# Designing a minibinder against a PadR family regulator

The target is a PadR family transcriptional regulator from Blautia.

Target sequence: MGEKTLRLDIISMIILKLLSGKEAYAYEIMQEMDQTFNGLLTIQRGTIYPALYRMEEEGLITGQKRLTGKRMERVYYHIEPKGYEELEKLSKKCLELTETLQFFLKQDQGFTSDMRNVK

Starting binder sequence: MDLEEKISRLLKALVSGDDISDEERQQLLFYFLVVYANNPGLLKDVIENNDEFSPKQKKKLKILYKRVSEIYDQ

Co-folded model of the target and the binder:
């Protein structure tokens, strides 16, 4: 249950970061995710499209149809001002989480053998 | 290289010792979060079932996994 909310937050953050650099359509976003994370994040169409829909409903991004090449229509997404605000919030939270986790990994001598009880 | 091997290499790098910088460790921890967000079950399976980890390393990885799950459930 909570993992679904986390997955959307991390996926949303990565989509917003990619769109902060350029406009893109869904397939380009999926390709860039896979390449950037060396296959550690391979997102499916069944996941990316619901995420894009929700992000558009929240006003974080906007999709617009464009003709690309020889009469090929694609929906290109671009990040909105609210999306930049959300990206900053998520990025700060992510950094705080990794700092906390790094503190845990560096503390070998100060904990009991049962590390599962450490905050 | 398949996904399980990529995850295993990530985890080994996180717990192999003190020859990585704080910046490198932070990047590896971000990748840990990405894997958790995308496939937490596979991440857990690799932690539990990979025999390349010492008992101390496995304990660290289990605690890391639990901490991530607790943080995201709050």
């Amino acid at each position: 249950m909570g993992e679904k909310t986390l997955r959307l937050d991390i996926i949303s953050m990565i989509i917003l970061k990619l769109l902060s650099g350029k406009e893109a359509y869904a397939y380009e976003i999926m390709q860039e995710m896979d390449q950037t994370f060396n296959g550690l994040l391979t997102i499916q169409r069944g996941t990316i499209y619901p995420a894009l829909y929700r992000m558009e409903e929240e006003g974080l991004i906007t999709g617009q149809k464009r003709l690309t090449g020889k009469r090929m229509e694609r929906v290109y997404y671009h990040i909105e001002p609210k999306g930049y605000e959300e990206l900053e919030k998520l990025s700060k939270k992510c950094l705080e989480l990794t700092e906390t986790l790094q503190f845990f990994l560096k503390q070998d001598q100060g904990f009991t053998s049962d590390m599962r009880n450490v905050k | 290289m398949d996904l399980e091997e990529k995850i295993s290499r990530l985890l080994k790098a996180l717990v192999s010792g003190d020859d990585i910088s704080d910046e490198e460790r932070q990047q590896l921890l971000f990748y840990f979060l990405v894997v958790y967000a995308n496939n937490p079950g596979l991440l857990k399976d690799v932690i539990e079932n990979n025999d390349e980890f010492s008992p101390k390393q496995k304990k660290k990885l289990k605690i890391l996994y639990k901490r991530v799950s607790e943080i995201y459930d709050q």

All structures and binding effects below are model predictions, and experiments might show something different.

1. What is the expected affinity change when the binder's Lys62 goes to Arg and Tyr72 to Leu? Both lie in helix 4, where Lys62 has no lasting contact with the target and Tyr72 rests against the target's Leu6 and Leu97. None to speak of is predicted, so the starting design remains the parent sequence, the best so far. Arg62 also stays clear, while Leu72 meets the target's Leu6, Arg7 and Ile10, perhaps trading one hydrophobic contact for an equivalent.

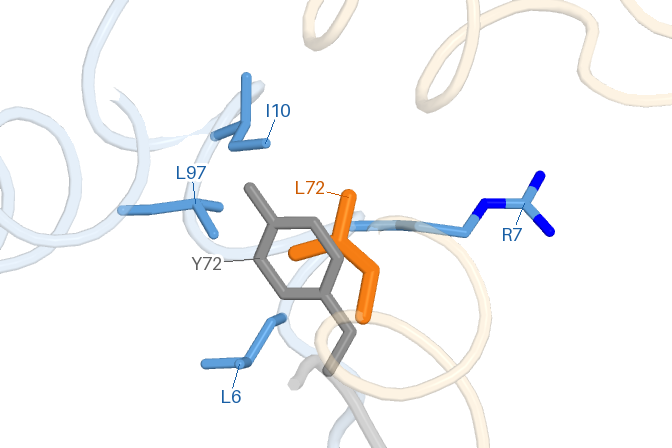
Tyr72 to Leu, with the old side chain gray, the new one orange and the target's Leu6, Arg7, Ile10 and Leu97 blue. The close-ups each come from a single predicted structure, whose polar contacts are dashed; some don't hold up in repeat predictions, and the text doesn't count them.

2. Does predicted binding go down after changing Leu33 to Ile? This helix 2 leucine lies against the target's Leu97 and Leu101. No, predicted binding stays level, and the parent sequence is kept. Ile33 holds both contacts and adds the target's Leu6 and Ile10. This greasy patch seems to accept either aliphatic shape.

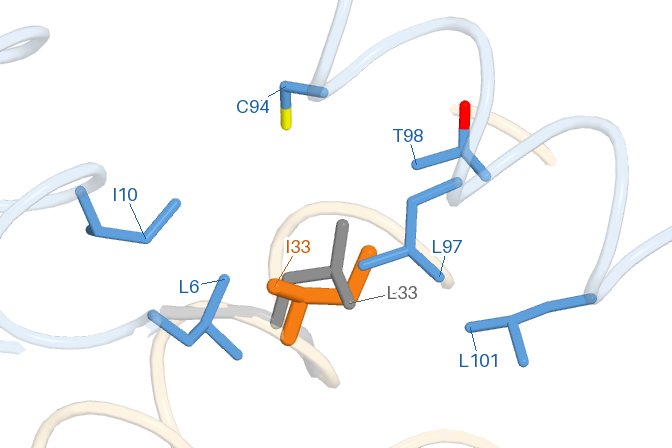
Leu33 to Ile among the target's Leu6, Ile10, Leu97 and Leu101.

3. What's the likely effect of Tyr72 to Leu alone, replacing the ring that touches the target's Leu6 and Leu97? Likely no real change in predicted binding, and the mutant is set aside. This time Leu72 meets the target's Leu8. Its different partners in mutant 1 suggest that leucine has no single preferred seat here.

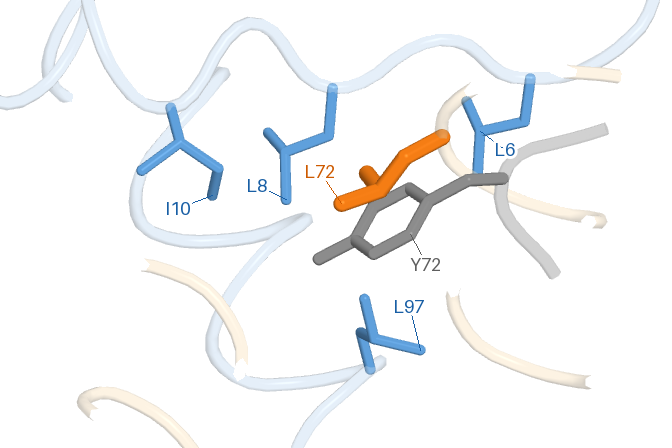
Tyr72 to Leu near the target's Leu6, Leu8, Ile10 and Leu97.

4. Good or bad for predicted binding: Leu3 to Met with Lys66 to Val? Leu3, in helix 1, touches Leu40 in a target loop, while Lys66, in helix 4, has no regular partner. Neither, by prediction, so the parent sequence stands. Met3 keeps the target's Leu40 and adds Gly39, and Val66 stays out of the interface. Methionine probably does the same hydrophobic job as leucine.

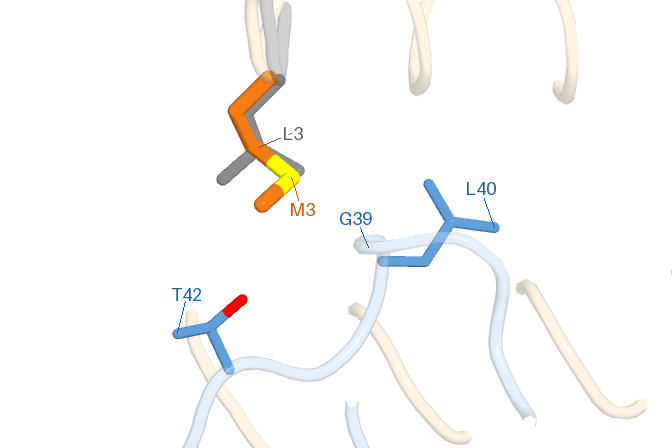
Leu3 to Met beside the target's Gly39, Leu40 and Thr42.

5. Is weaker binding predicted for Leu33 to Phe, at the position facing the target's Leu97 and Leu101? Yes, weaker binding is predicted, and Leu33 stays. Phe33 keeps those partners and adds the target's Thr98, but the binder's Arg25 loses its hydrogen bond to the target's Gln102, and the binder's Val68 leaves Leu101. Since isoleucine was tolerated, the ring's bulk may be displacing its neighbours.

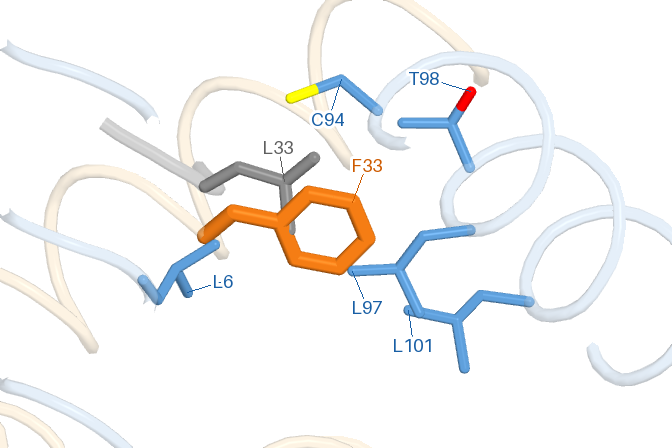
Leu33 to Phe among the target's Leu97, Thr98 and Leu101.

6. Does Ala37 to Glu hurt or help? This helix 2 alanine touches the target's Arg7 and hydrogen-bonds to it through its own backbone. Neither, in the model, and the change is not kept. Glu37 hydrogen-bonds to the backbone of the target's Ile10 and Ile11 but sits near the negative Asp9, while the binder's Gln26 loses some packing. The gains and costs may cancel.

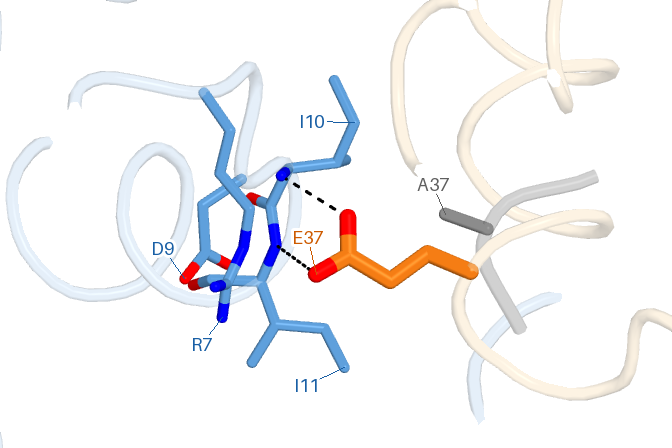
Ala37 to Glu with the target's Arg7, Asp9, Ile10 and Ile11.

7. What affinity change is expected from Ser69 to Asp with Ile71 to Phe? In helix 4, Ser69 has no settled contact and Ile71 touches the target's Leu97. An increase is predicted, and this mutant becomes the parent sequence. Phe71 still lies against Leu97, the binder's Gln26 gains a hydrogen bond to the backbone of the target's Thr98, and the binder's Tyr72 reaches Thr5. Asp69 sits near the target's Glu3, an unpromising pairing of negative charges. A broader hydrophobic face at 71 could explain the gain, but neither change is tested alone.

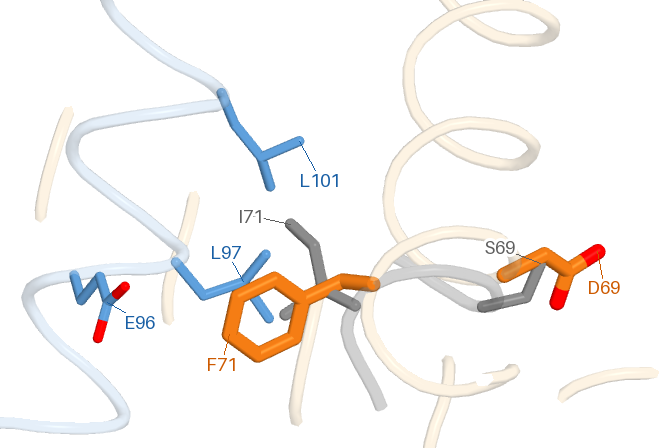
Ile71 to Phe and Ser69 to Asp, with the target's Glu96, Leu97 and Leu101.

8. Does predicted binding fall after Lys62 to Arg alone, at a helix 4 position that makes no consistent contact with the target? No, predicted binding rises instead, and Arg62 joins the parent sequence. It has no target partner either. Elsewhere, the binder's Tyr36 gains a hydrogen bond to the target's Glu3, Val34 meets the target's Leu40, and Lys60 rests against the target's Asp108. Contacts at 62 do not explain the gain, and the same change brought none as part of mutant 1, so any effect is probably indirect and dependent on context.

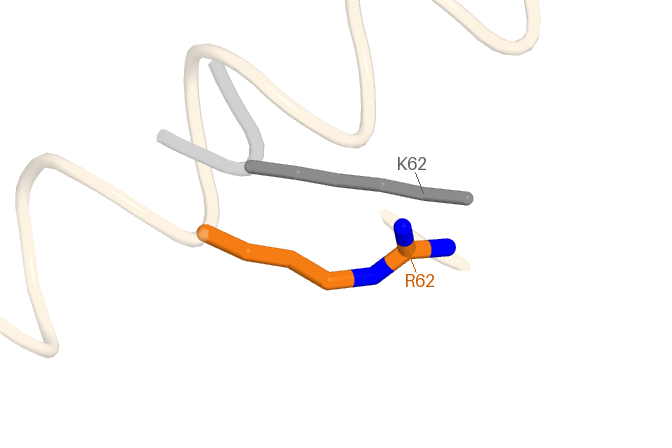
Lys62 to Arg, with no target residue near enough to draw.

9. What's the likely effect of Arg25 to Tyr? This helix 2 arginine hydrogen-bonds to the target's Gln102 and lies along Leu105 and Lys106, despite sharing the lysine's charge. Likely a loss in predicted binding, so Arg25 stays. Tyr25 touches the same residues without the hydrogen bond, and the binder's Asp22 and Gln26 bond to Gln102 instead. Arginine's long reach and polar tip seem worth more than relief from charge repulsion.

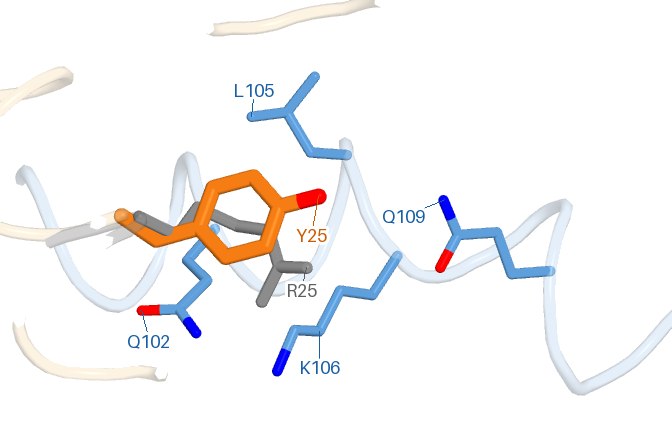
Arg25 to Tyr beside the target's Gln102, Leu105 and Lys106.

10. Good or bad for predicted binding: Tyr36 to Leu with Glu70 to Asp? Tyr36, in helix 2, hydrogen-bonds to the target's Glu3 and touches Leu6, while Glu70, in helix 4, has no steady partner. Neither, as modelled, and the parent sequence is unchanged. Leu36 only grazes the target's Arg7, and Asp70 stays clear. New contacts, such as the binder's Leu33 with the target's Cys94, may offset those lost.

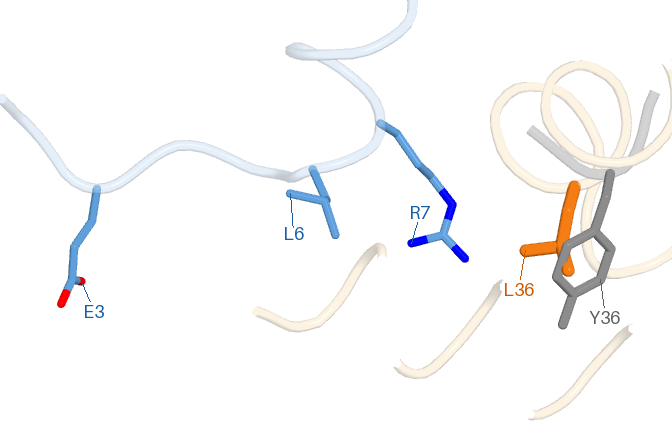
Tyr36 to Leu near the target's Glu3, Leu6 and Arg7.

11. Is weaker binding predicted for Gln26 to Phe? This helix 2 glutamine hydrogen-bonds to both the side chain and backbone of the target's Thr98 and touches Glu99 and Gln102. Yes, far weaker binding is predicted, and Gln26 is retained. The model cannot place the mutant reliably, so there are no new contacts to read. Phenylalanine cannot replace the amide's hydrogen bonds and may also be too bulky.

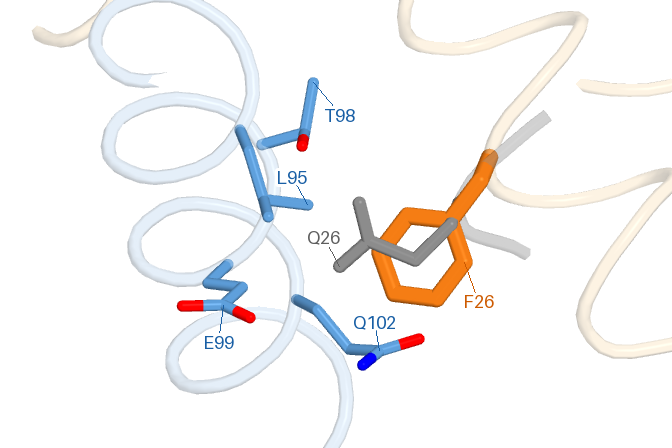
Gln26 to Phe, overlaid on the parent's pose, with the target's Thr98, Glu99 and Gln102.

12. Does Leu33 to Phe hurt or help in the current parent sequence, where Leu33 touches the target's Leu6, Leu97 and Thr98? It hurts predicted binding badly and is dropped. The binder shifts position, Phe33 meets the target's Ile10 and Leu97, and the binder's Gln26 loses its hydrogen bonds to Thr98. As in mutant 5, the ring seems too large to fit without disturbing the polar contacts along helix 2.

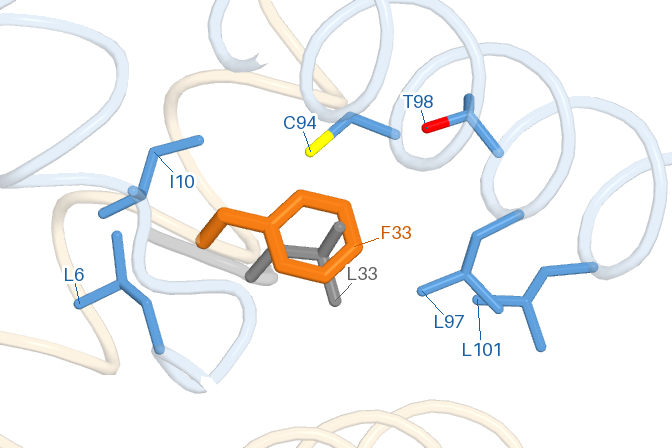
Leu33 to Phe among the target's Leu6, Ile10, Leu97 and Thr98.

13. What affinity change is expected from Arg25 to Gln with Phe71 to Trp? Arg25 bonds to the target's Gln102 and reaches Leu105 and Lys106, while Phe71 now covers the target's Lys93, Glu96 and Leu97. A large decrease is predicted, and neither change is kept. Gln25 touches only Gln102, without the hydrogen bond, and Trp71 loses Glu96. Shorter reach at 25, extra bulk at 71, or both could be responsible.

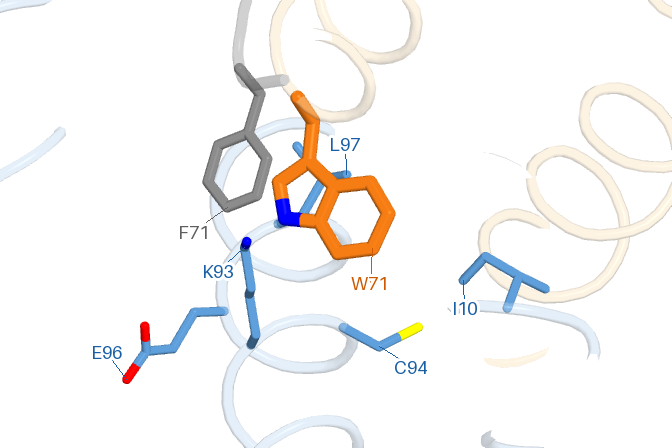
Phe71 to Trp beside the target's Lys93, Glu96 and Leu97.

14. Does predicted binding go down after Tyr36 to Val, which replaces the ring that bonds to the target's Glu3 and touches Leu6? No, predicted binding holds level, and the parent sequence stands. Val36 makes no lasting contact, while the binder's Phe30 gains the target's Ile10 and Ile14. Together with mutant 10, this suggests that the bond to Glu3 is dispensable.

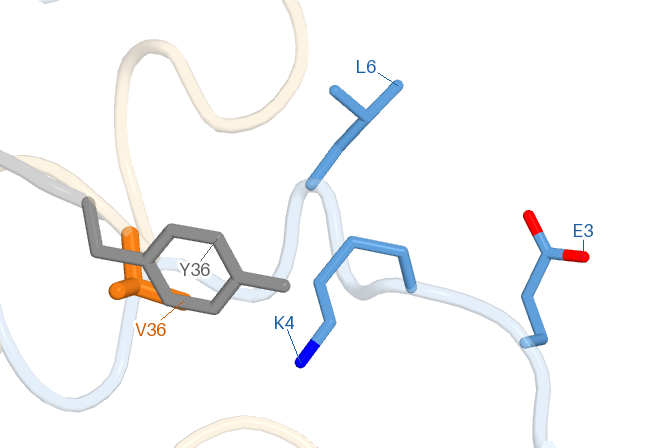
Tyr36 to Val near the target's Glu3, Lys4 and Leu6.

15. What's the likely effect of Gln26 to Phe with Arg67 to Leu? Gln26 hydrogen-bonds to the target's Thr98, while Arg67, in helix 4, just brushes the target's Leu101 and Phe104. Likely a large loss in predicted binding, so both changes are discarded. No trustworthy arrangement of the complex emerges. Phe26 alone did this in mutant 11, so Leu67 offers no rescue, and its own effect is unknown.

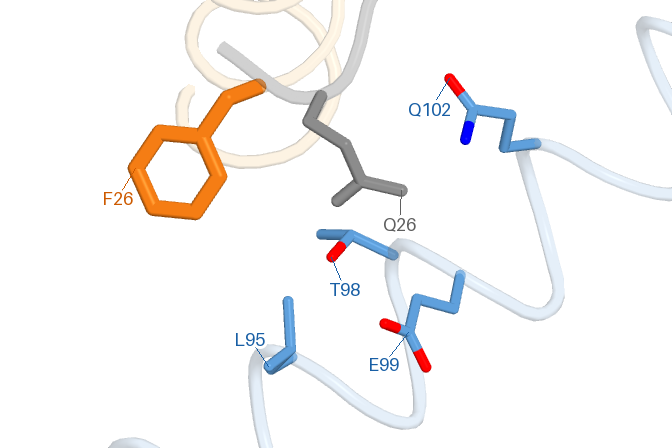
Gln26 to Phe, superimposed on the parent's pose, near the target's Leu95, Thr98, Glu99 and Gln102.

16. Good or bad for predicted binding: Lys60 to Tyr with Phe71 back to Ile? Lys60, in helix 4, lies against the target's oppositely charged Asp108, and Phe71 against the target's Lys93, Glu96 and Leu97. Very bad, by prediction, and the parent sequence is kept. Tyr60 meets the target's Phe111 and Met115, Ile71 touches only Leu97, and the binder's Gln26 loses its hold on Thr98. Losing the charge pair or the ring could unseat the binder, but their shares cannot be separated.

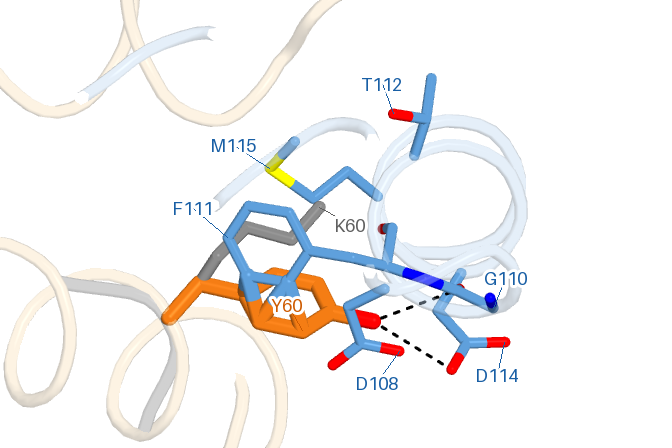
Lys60 to Tyr, with the old binder laid onto the new pose, near the target's Asp108, Phe111 and Met115.

17. Is weaker binding predicted for Arg25 to Asn with Gln26 to Met? These neighbours hydrogen-bond to the target's Gln102 and Thr98, respectively. Yes, much weaker binding is predicted, and both original residues stay. The model finds no dependable placement for the binder. Asparagine is much shorter than arginine and methionine lacks an amide, so both polar anchors may be lost, though neither change can be blamed alone.

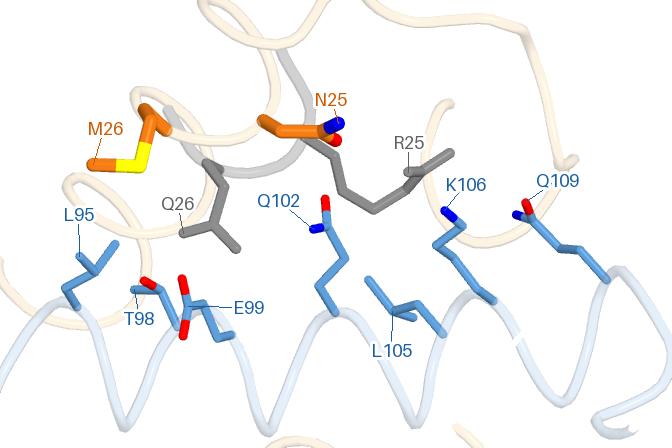
Gln26 to Met and Arg25 to Asn, overlaid on the parent's pose, with the target's Thr98, Gln102, Leu105 and Lys106.

18. Does Leu29 to Thr with Tyr72 to Thr hurt or help? Leu29, in helix 2, nestles among the target's Thr98, Leu101, Gln102 and Leu105. Tyr72 now touches the target's Gly2, Thr5, Leu6 and Lys93 and hydrogen-bonds to Asp9. The pair hurts predicted binding greatly and is not kept. Thr29 loses Leu105, Thr72 retains only Gly2 and Leu6, and the binder's Arg25 lets go of Gln102. Small polar threonines probably leave hydrophobic surface poorly covered, though either change could dominate.

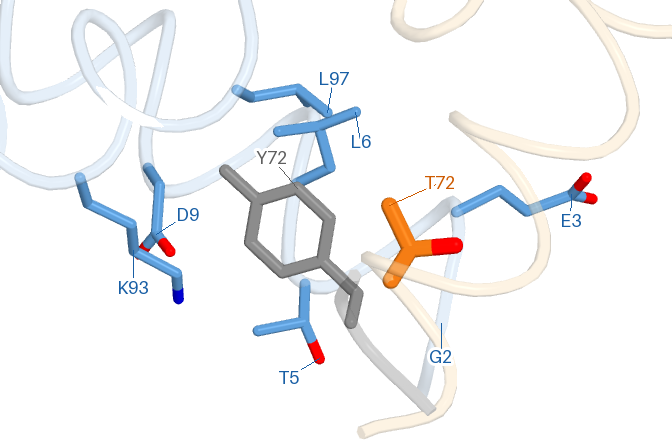
Tyr72 to Thr among the target's Gly2, Thr5, Leu6, Asp9 and Lys93.

The best design overall is mutant 8, which carries Lys62 to Arg, Ser69 to Asp and Ile71 to Phe. It is predicted to bind better than the starting design, with a confidently modelled interface.

Final binder sequence: MDLEEKISRLLKALVSGDDISDEERQQLLFYFLVVYANNPGLLKDVIENNDEFSPKQKKKLRILYKRVDEFYDQ

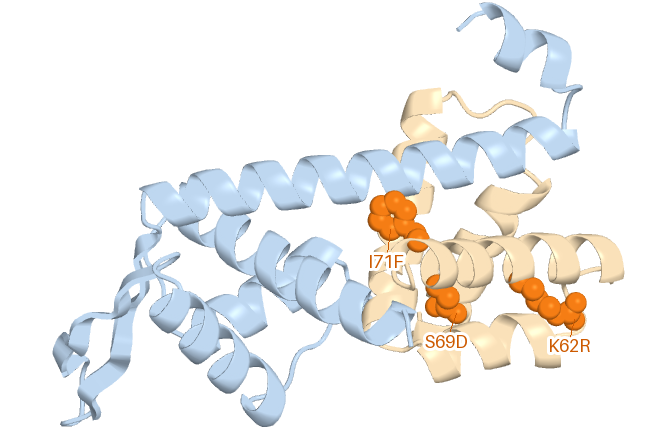
The final complex, with the target pale blue, the binder pale orange and the side chains that differ from the start as orange spheres.

The predictions favor a binder whose helix 2 pairs polar anchors with a closely fitted hydrophobic face. They favor glutamine at 26 for hydrogen bonding to the target's Thr98, and arginine at 25 for reaching the target's Gln102. Position 33 suits leucine, with isoleucine tolerated in the starting design. Leu29 appears worth keeping against the target's Leu101 and Leu105, although it is changed only in a pair. The binder's Phe30, Tyr31, Val34 and Val35 cover the hydrophobic patch around the target's Phe37 and Leu40, but go untested.

In helix 4, the favored design has phenylalanine at 71 over the target's Leu97, lysine at 60 beside the target's Asp108, and a large side chain at 72, where leucine matched tyrosine in the starting design. The evidence for 60 and 71 comes only from paired changes, and the benefit of Arg62 is unexplained. Binder positions 3, 36, 37, 66 and 70 tolerate the changes tried. Above all, the predictions argue against aromatic rings at 25, 26 and 33, and against changes that break the hydrogen bonds from Arg25 and Gln26 to the target.